A phenylalanine sits at the very end of a target helix, with hydrophobic side chains for neighbours and a polar loop of glutamine, serines and lysine just beyond it. This is our site, on a phage tail assembly protein from Arcobacteraceae, of which we may be seeing a single domain.

The target sequence: MSNTVKLKAKLDDVIIELEGELKVGGKPVSKIIMRQPLIKDIKLVNHIEDEIENNATLIANLTGHTVEEIESLPTHIFEALIEGLQSFQSSKEVMS

The starting design, a 93-residue minibinder: HAELVAEARRVMEAAKGSSVKIQPALFDVIRRNIPNEEIADRIMVDAFLAKQQALFSYRKNEGYYEERGLSKYDVVVNYLAEKLGEFLDIHLS

The predicted pose of the binder on its target:
């Protein structure tokens, strides 16, 4: 019986559900939805040297929020979005 | 894939410790060596995400790496070389 390796990329959106009374752009927000990045999204931010600004700009484009809105998020939410980006990375699964 | 990974490491190390320059250098190597555009694009997205993961890890553990003489760029290049090998196995096997 041979092992197989299957290509897997996450295609579902990343959803961050917000508790409490968080406002984004002056409006109450219950969740932030981030779509899968494409190469063209990355090319738009490739020139940005500041790592936080790079992440905030990419996340803004993927969520439909502005950079200022993303940069105004509580730190733990911003970091959750950064970690959510990692879930789009292809991963190796071994099946026997 | 070892030769492609070795070339990618050399090109990234030549980027003179700039995380902004590491990415275009790596993309050029991927584009030149993977003729299927869709597969090359997927590997480039994966590599970008892996770079962001390495940068995030460095920021959270800066003192640990500095004590060991590892710069931000050392951490990024080492991680990307390892991950590129995995991505090639995933997408080209």
């Amino acid at each position: 019986m041979s092992n197989t390796v299957k290509l897997k990329a996450k295609l579902d959106d990343v959803i961050i559900e917000l508790e409490g009374e968080l406002k984004v752009g002056g409006k109450p927000v219950s969740k932030i939805i981030m779509r899968q990045p494409l190469i063209k999204d990355i090319k738009l931010v490739n020139h940005i040297e500041d790592e936080i600004e790079n992440n905030a700009t990419l996340i803004a484009n993927l969520t439909g929020h502005t950079v200022e809105e993303i940069e105004s998020l509580p730190t733990h939410i911003f970091e959750a979005l950064i970690e959510g980006l990692q879930s789009f990375q292809s991963s190796k699964e071994v099946m026997s | 894939h070892a030769e492609l990974v070795a070339e990618a490491r050399r090109v990234m190390e030549a980027a003179k410790g700039s995380s902004v320059k590491i990415q275009p250098a790596l993309f050029d190597v991927i584009r030149r060596n993977i003729p299927n555009e869709e597969i090359a694009d997927r590997i480039m997205v994966d590599a970008f995400l892996a770079k962001q993961q390495a940068l995030f890890s460095y920021r959270k553990n800066e003192g640990y790496y500095e004590e060991r003489g590892l710069s931000k760029y050392d951490v990024v290049v080492n991680y990307l070389a390892e991950k590129l090998g995995e991505f090639l196995d995933i997408h080209l096997s």

Every structure here is predicted, and every statement about binding is inferred from those predictions, with nothing measured.

That phenylalanine is the target's Phe88. The binder lays its third helix across the site, with its second and fourth helices also making contact. We compare each mutant with the best design so far, which we call the reference.

## Ile90 to Lys

The binder's Ile90, in the fourth helix, rests against target Ser90, Ser91 and Lys92. Changing it to Lys is expected to hurt badly. The lysine reaches only target Ser90, and binder Lys83 loses its hydrogen bond to target Gln89. Probably we have both given up packing and put a positive charge too near the target's Lys92.

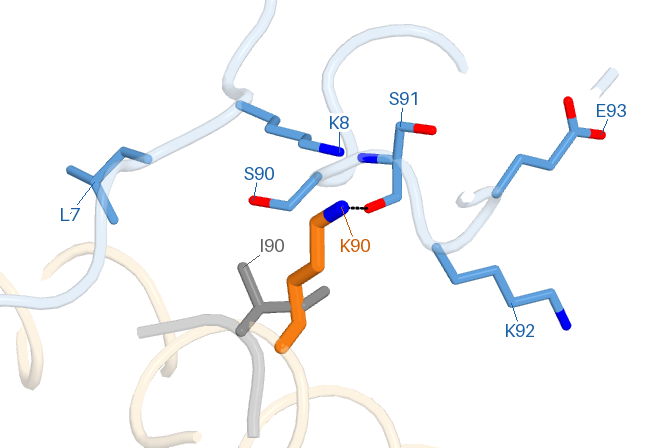
Ile90 to Lys, with the old side chain in gray, the new one in orange, and target residues including Ser90, Ser91 and Lys92 in blue. Only one of the repeated predictions is pictured each time, with dashes for its possible hydrogen bonds; the text goes by what most predictions agree on, which may be fewer bonds.

## Phe87 to Met

A turn earlier, binder Phe87 lies against target Gln89. Met in its place is expected to hurt. It finds no steady contact, and the links from binder Lys60 to target Glu79 and binder Lys83 to target Gln89 disappear. A flat, rigid ring may support this edge better than a flexible chain.

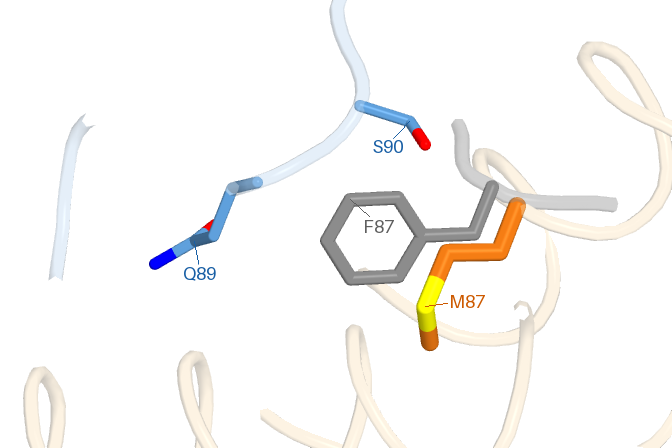
Phe87 to Met, beside target Gln89 and Ser90.

## Arg42 to Tyr

In the third helix, binder Arg42 only grazes target Ser90. We make it Tyr, an edit that is expected to hurt. The tyrosine has no lasting contact with the target. With so little lost, the contacts don't explain the result, though charge or flexibility may matter.

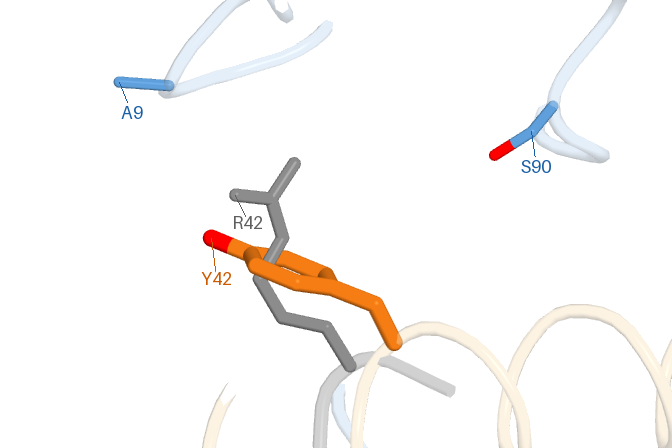
Arg42 to Tyr, with target Ala9 and Ser90.

## Gln23 to Ser

Binder Gln23, in the second helix, brushes target Asn46. Shortening it to Ser is expected to help. The serine also only brushes that asparagine, while binder Phe27 leaves target Ile39 and binder Phe48 leaves target Leu58. The contacts offer no clear reason, although a smaller residue may let the helix settle differently. This mutant becomes the reference.

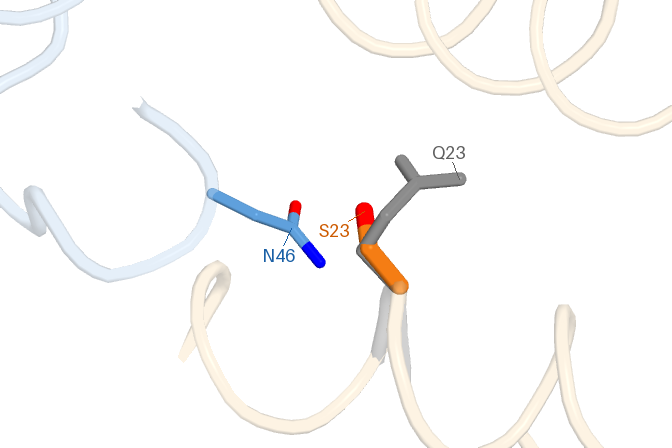
Gln23 to Ser, next to target Asn46.

## Val45 to Arg

In the new reference, the binder's Val45, on the third helix, nestles against target Leu38 and Ile39. Arg here is expected to hurt a great deal. It reaches target Gln36 and Ile42 and hydrogen-bonds to the backbone of target Phe88. Binder Gln52 gains a bond to target Asn54, but binder Arg42 loses the bonds it makes in this reference to target Phe88 and Ser90, and binder Met44 comes off target Ile39. A long, charged residue seems to disrupt a snug hydrophobic patch.

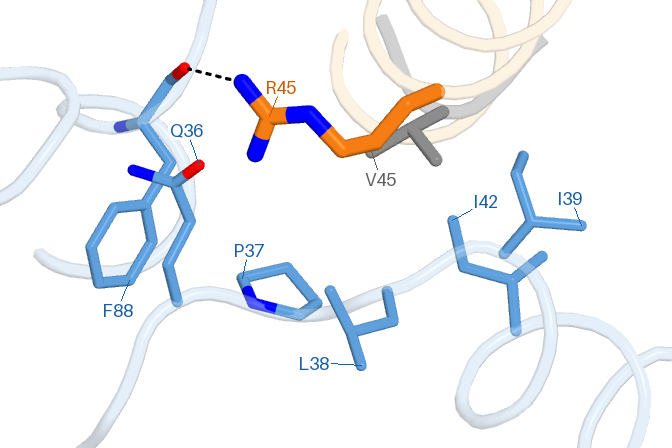
Val45 to Arg, among target Gln36, Leu38, Ile39, Ile42 and Phe88.

## Arg42 to Lys

Binder Arg42 hydrogen-bonds to target Ser90 and the backbone of target Phe88. Swapping it for Lys is expected to make little difference, so we keep Arg. The lysine holds no steady contact, which suggests those bonds are dispensable. Given the earlier tyrosine, a flexible, positive side chain may be what counts.

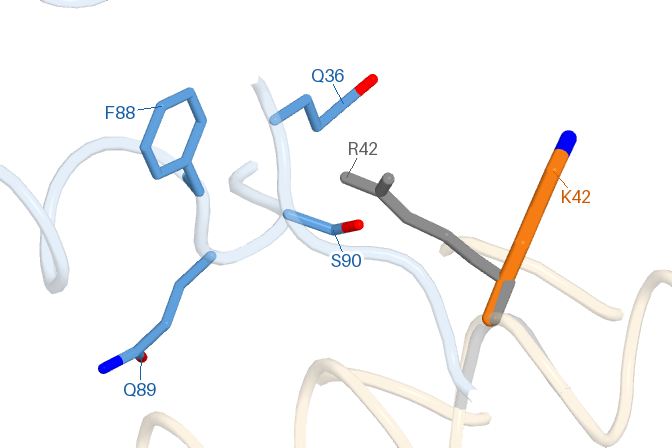
Arg42 to Lys, near target Gln36, Phe88, Gln89 and Ser90.

## Phe48 to Leu

Midway along the third helix, binder Phe48 presses on target Ile42. The edit to Leu is expected to hurt severely. Leucine still meets that isoleucine; binder Gln52 gains a hydrogen bond to target Asn54, and binder Arg42 loses its bond to target Ser90. Hydrophobicity alone appears insufficient, perhaps because leucine cannot fill the space the ring occupies.

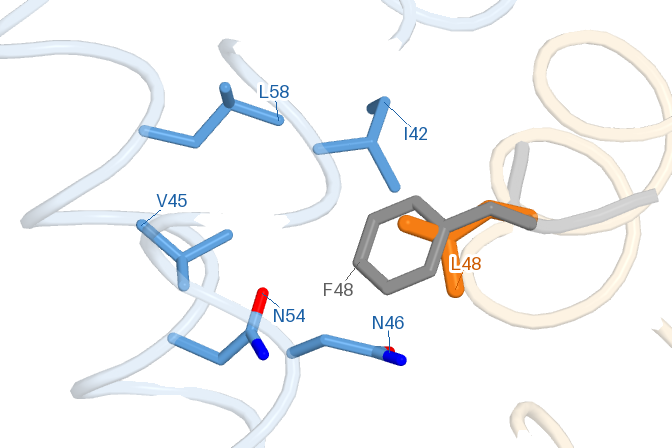
Phe48 to Leu, facing target Ile42, Val45, Asn46, Asn54 and Leu58.

## Asp89 to Arg

Binder Asp89, in the fourth helix, forms a salt bridge with target Lys92. We reverse the charge with Arg, and the expected effect is about nil. The bridge goes and no steady contact replaces it. An ion pair at the rim, competing with water, is probably worth little. The reference stands.

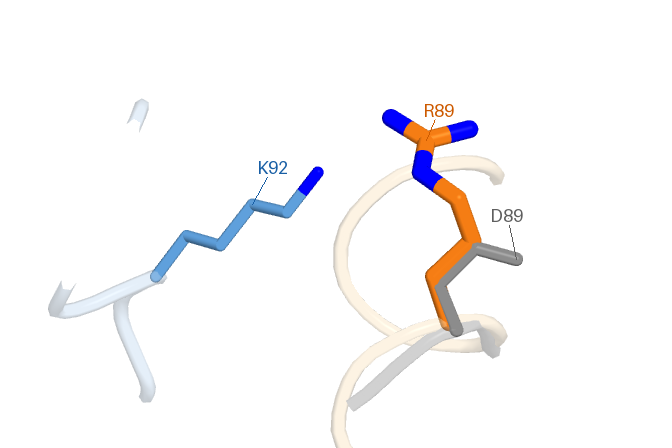
Asp89 to Arg, with target Lys92.

## Phe27 to Tyr

Binder Phe27, in the second helix, leans on target Ile42. Adding a hydroxyl to make Tyr is expected to hurt. The ring now only skims target Ile39 and Lys43, and binder Met44 loses target Ile39. New contacts from binder Ser19 to target Glu49, and from binder Lys21 and Ile22 to target Asn46, don't compensate. The longer, rigid side chain may nudge the helix out of position.

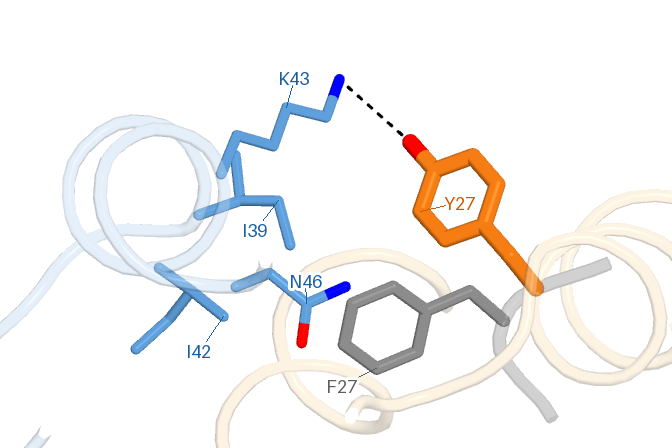
Phe27 to Tyr, near target Ile39, Ile42, Lys43 and Asn46.

## Arg31 to Lys

A turn further on, binder Arg31 sits close to another positive residue, target Lys43. Lys here is expected neither to help nor to hurt, and we don't carry it forward. The close approach vanishes, with no steady contact in its place, so any repulsion is likely mild.

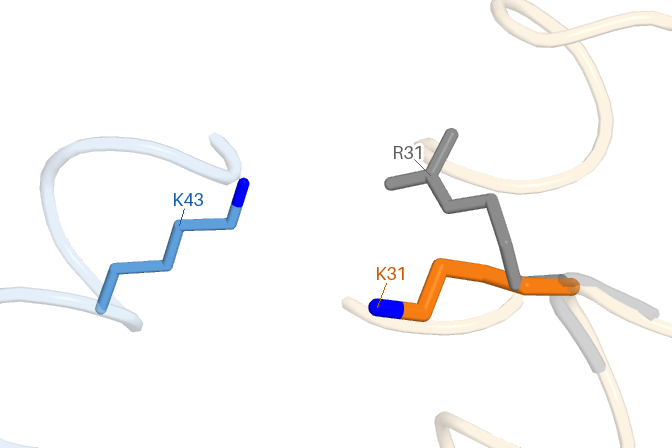
Arg31 to Lys, with target Lys43.

## Ala50 to His

Binder Ala50, in the third helix, just reaches target Gln89. Enlarging it to His is expected to hurt considerably. The histidine packs against that glutamine and hydrogen-bonds to it, but binder Leu49, Gln53 and Phe56 lose their packing on target Pro37, Gln86 and Glu79, respectively. The added bulk probably props the helix away from the surface.

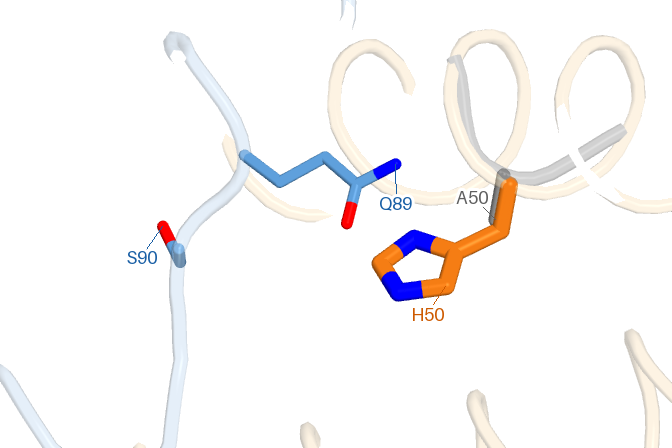
Ala50 to His, beside target Gln89 and Ser90.

## Ala50 to Gly

Now the same binder alanine, in glancing contact with target Gln89, becomes Gly. No real change is expected, and Ala stays. Glycine keeps the same faint contact, suggesting that this position needs to be small more than it needs a methyl group.

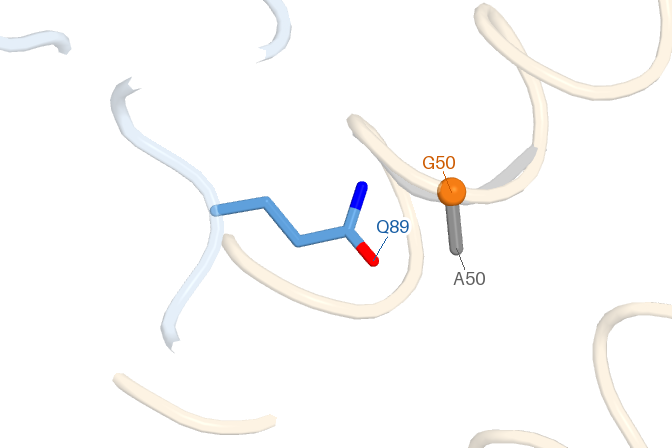
Ala50 to Gly, beside target Gln89.

## Gln53 to Glu

Binder Gln53, in the third helix, lies on target Gln86 and hydrogen-bonds to target Gln89. The edit to Glu is expected to be roughly neutral. Glutamate keeps those contacts and adds a salt bridge to target Lys92. Among other shifts, binder Lys83 and Phe87 pick up target Ser91, while binder Ile90 loses target Lys92. Gains and losses plausibly cancel, and we keep Gln.

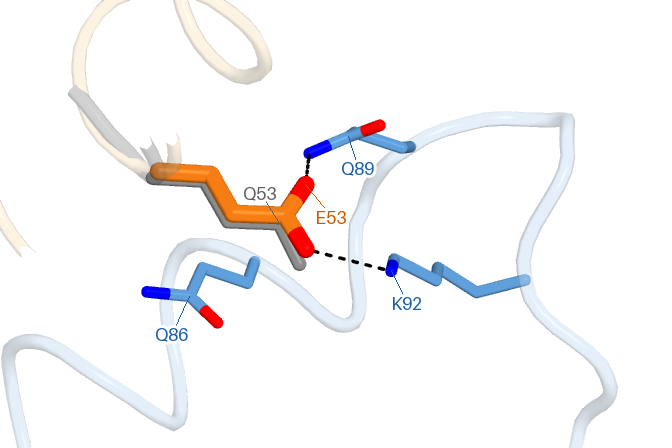
Gln53 to Glu, with target Gln86, Gln89 and Lys92.

## Pro24 to Lys

Binder Pro24, in the second helix, makes only marginal contact with target Asn46. Replacing it with Lys is expected to help. The lysine's own contact is just as marginal, but binder Ser23 now hydrogen-bonds to target Asn46, the backbone of binder Ser19 bonds to target Glu49, and binder Phe48 reaches target Val45. Removing proline's backbone constraint may let the helix seat better. This mutant, which also carries Ser23, becomes the reference.

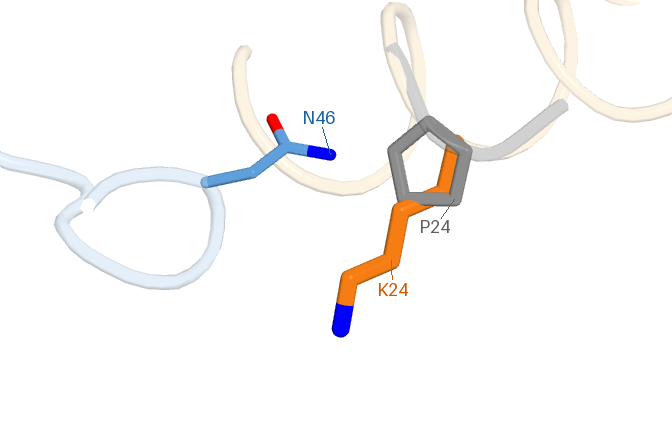
Pro24 to Lys, next to target Asn46.

## Phe27 to Gln

Binder Phe27 still rests on target Ile42. With Gln in its place, binding is expected to stay about level, so Phe remains. The glutamine hydrogen-bonds to target Asn46, while binder Ser23 and Phe48 lose their contacts with that residue. The ring thus seems optional, and tyrosine's difficulty is more likely its shape than its polarity.

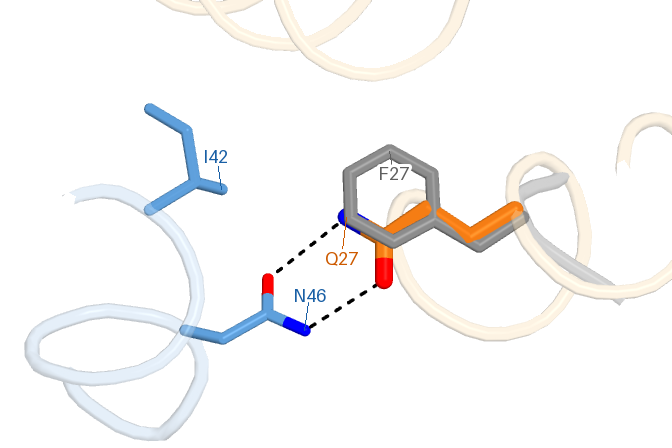
Phe27 to Gln, with target Ile42 and Asn46.

## Leu49 to Gln

On the third helix, binder Leu49 tucks against target Pro37, Phe88 and Gln89. Gln, similar in size but polar, is expected to hurt. It shifts to target Leu85, packing there and bonding to the backbone. Binder Arg59 gains a salt bridge to target Glu79 and binder Lys83 a hydrogen bond to target Gln89, but these apparently cannot replace the hydrophobic fit against the proline and phenylalanine.

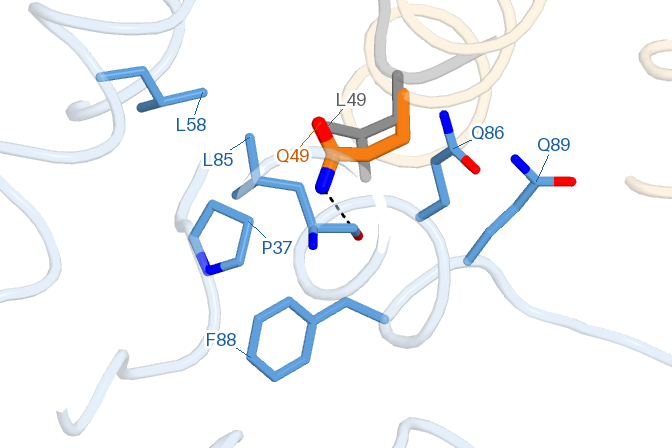
Leu49 to Gln, among target Pro37, Leu85, Phe88 and Gln89.

## Asp41 to Asn

Early in the third helix, binder Asp41 touches target Ile39. Removing its charge with Asn is expected to leave things much as they are, and the reference holds. Asparagine keeps the contact, which probably depends on shape more than charge.

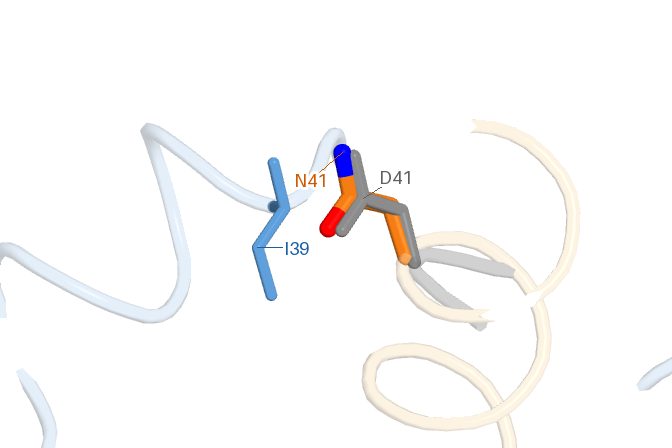
Asp41 to Asn, beside target Ile39.

## What this target wants

The best design carries Gln23 to Ser and Pro24 to Lys. It is predicted to bind far better than the starting design, and its interface is modelled with confidence.

Its sequence: HAELVAEARRVMEAAKGSSVKISKALFDVIRRNIPNEEIADRIMVDAFLAKQQALFSYRKNEGYYEERGLSKYDVVVNYLAEKLGEFLDIHLS

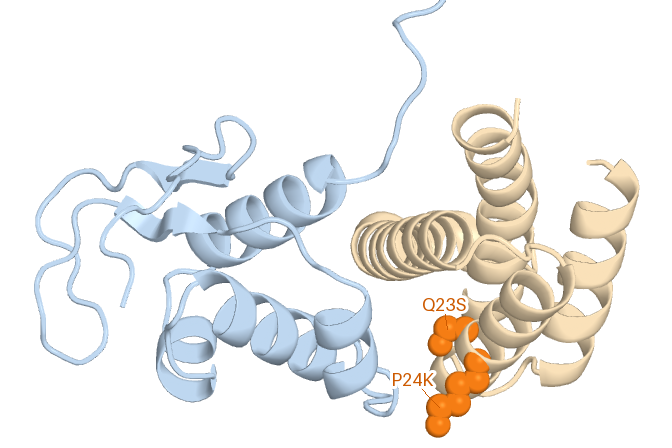
The whole final complex, with the target in pale blue, the binder in pale orange and the side chains changed from the start as orange spheres.

The predictions favor a hydrophobic centre on the binder's third helix: a compact Val45 against target Leu38 and Ile39, an aromatic Phe48 against target Ile42 and Val45, and Leu49 against target Pro37 and Phe88. Beside these, binder position 50 does best small, and position 42 accepts Arg or Lys.

On the binder's fourth helix, they favor keeping the nonpolar Phe87 and Ile90, the latter lying along the target loop from Ser90 to Lys92. On the second helix, they favor a small Ser23 with Lys24 in place of proline, facing the target loop from Asn46 to Glu49. Binder position 27 takes Phe or Gln more readily than Tyr, and the charges at binder positions 41, 53 and 89 appear negotiable.

What the predictions discourage is putting charge or polarity into the hydrophobic centre, shrinking its aromatic ring, or adding bulk where the helix runs close to the target, even when the edit brings a new hydrogen bond.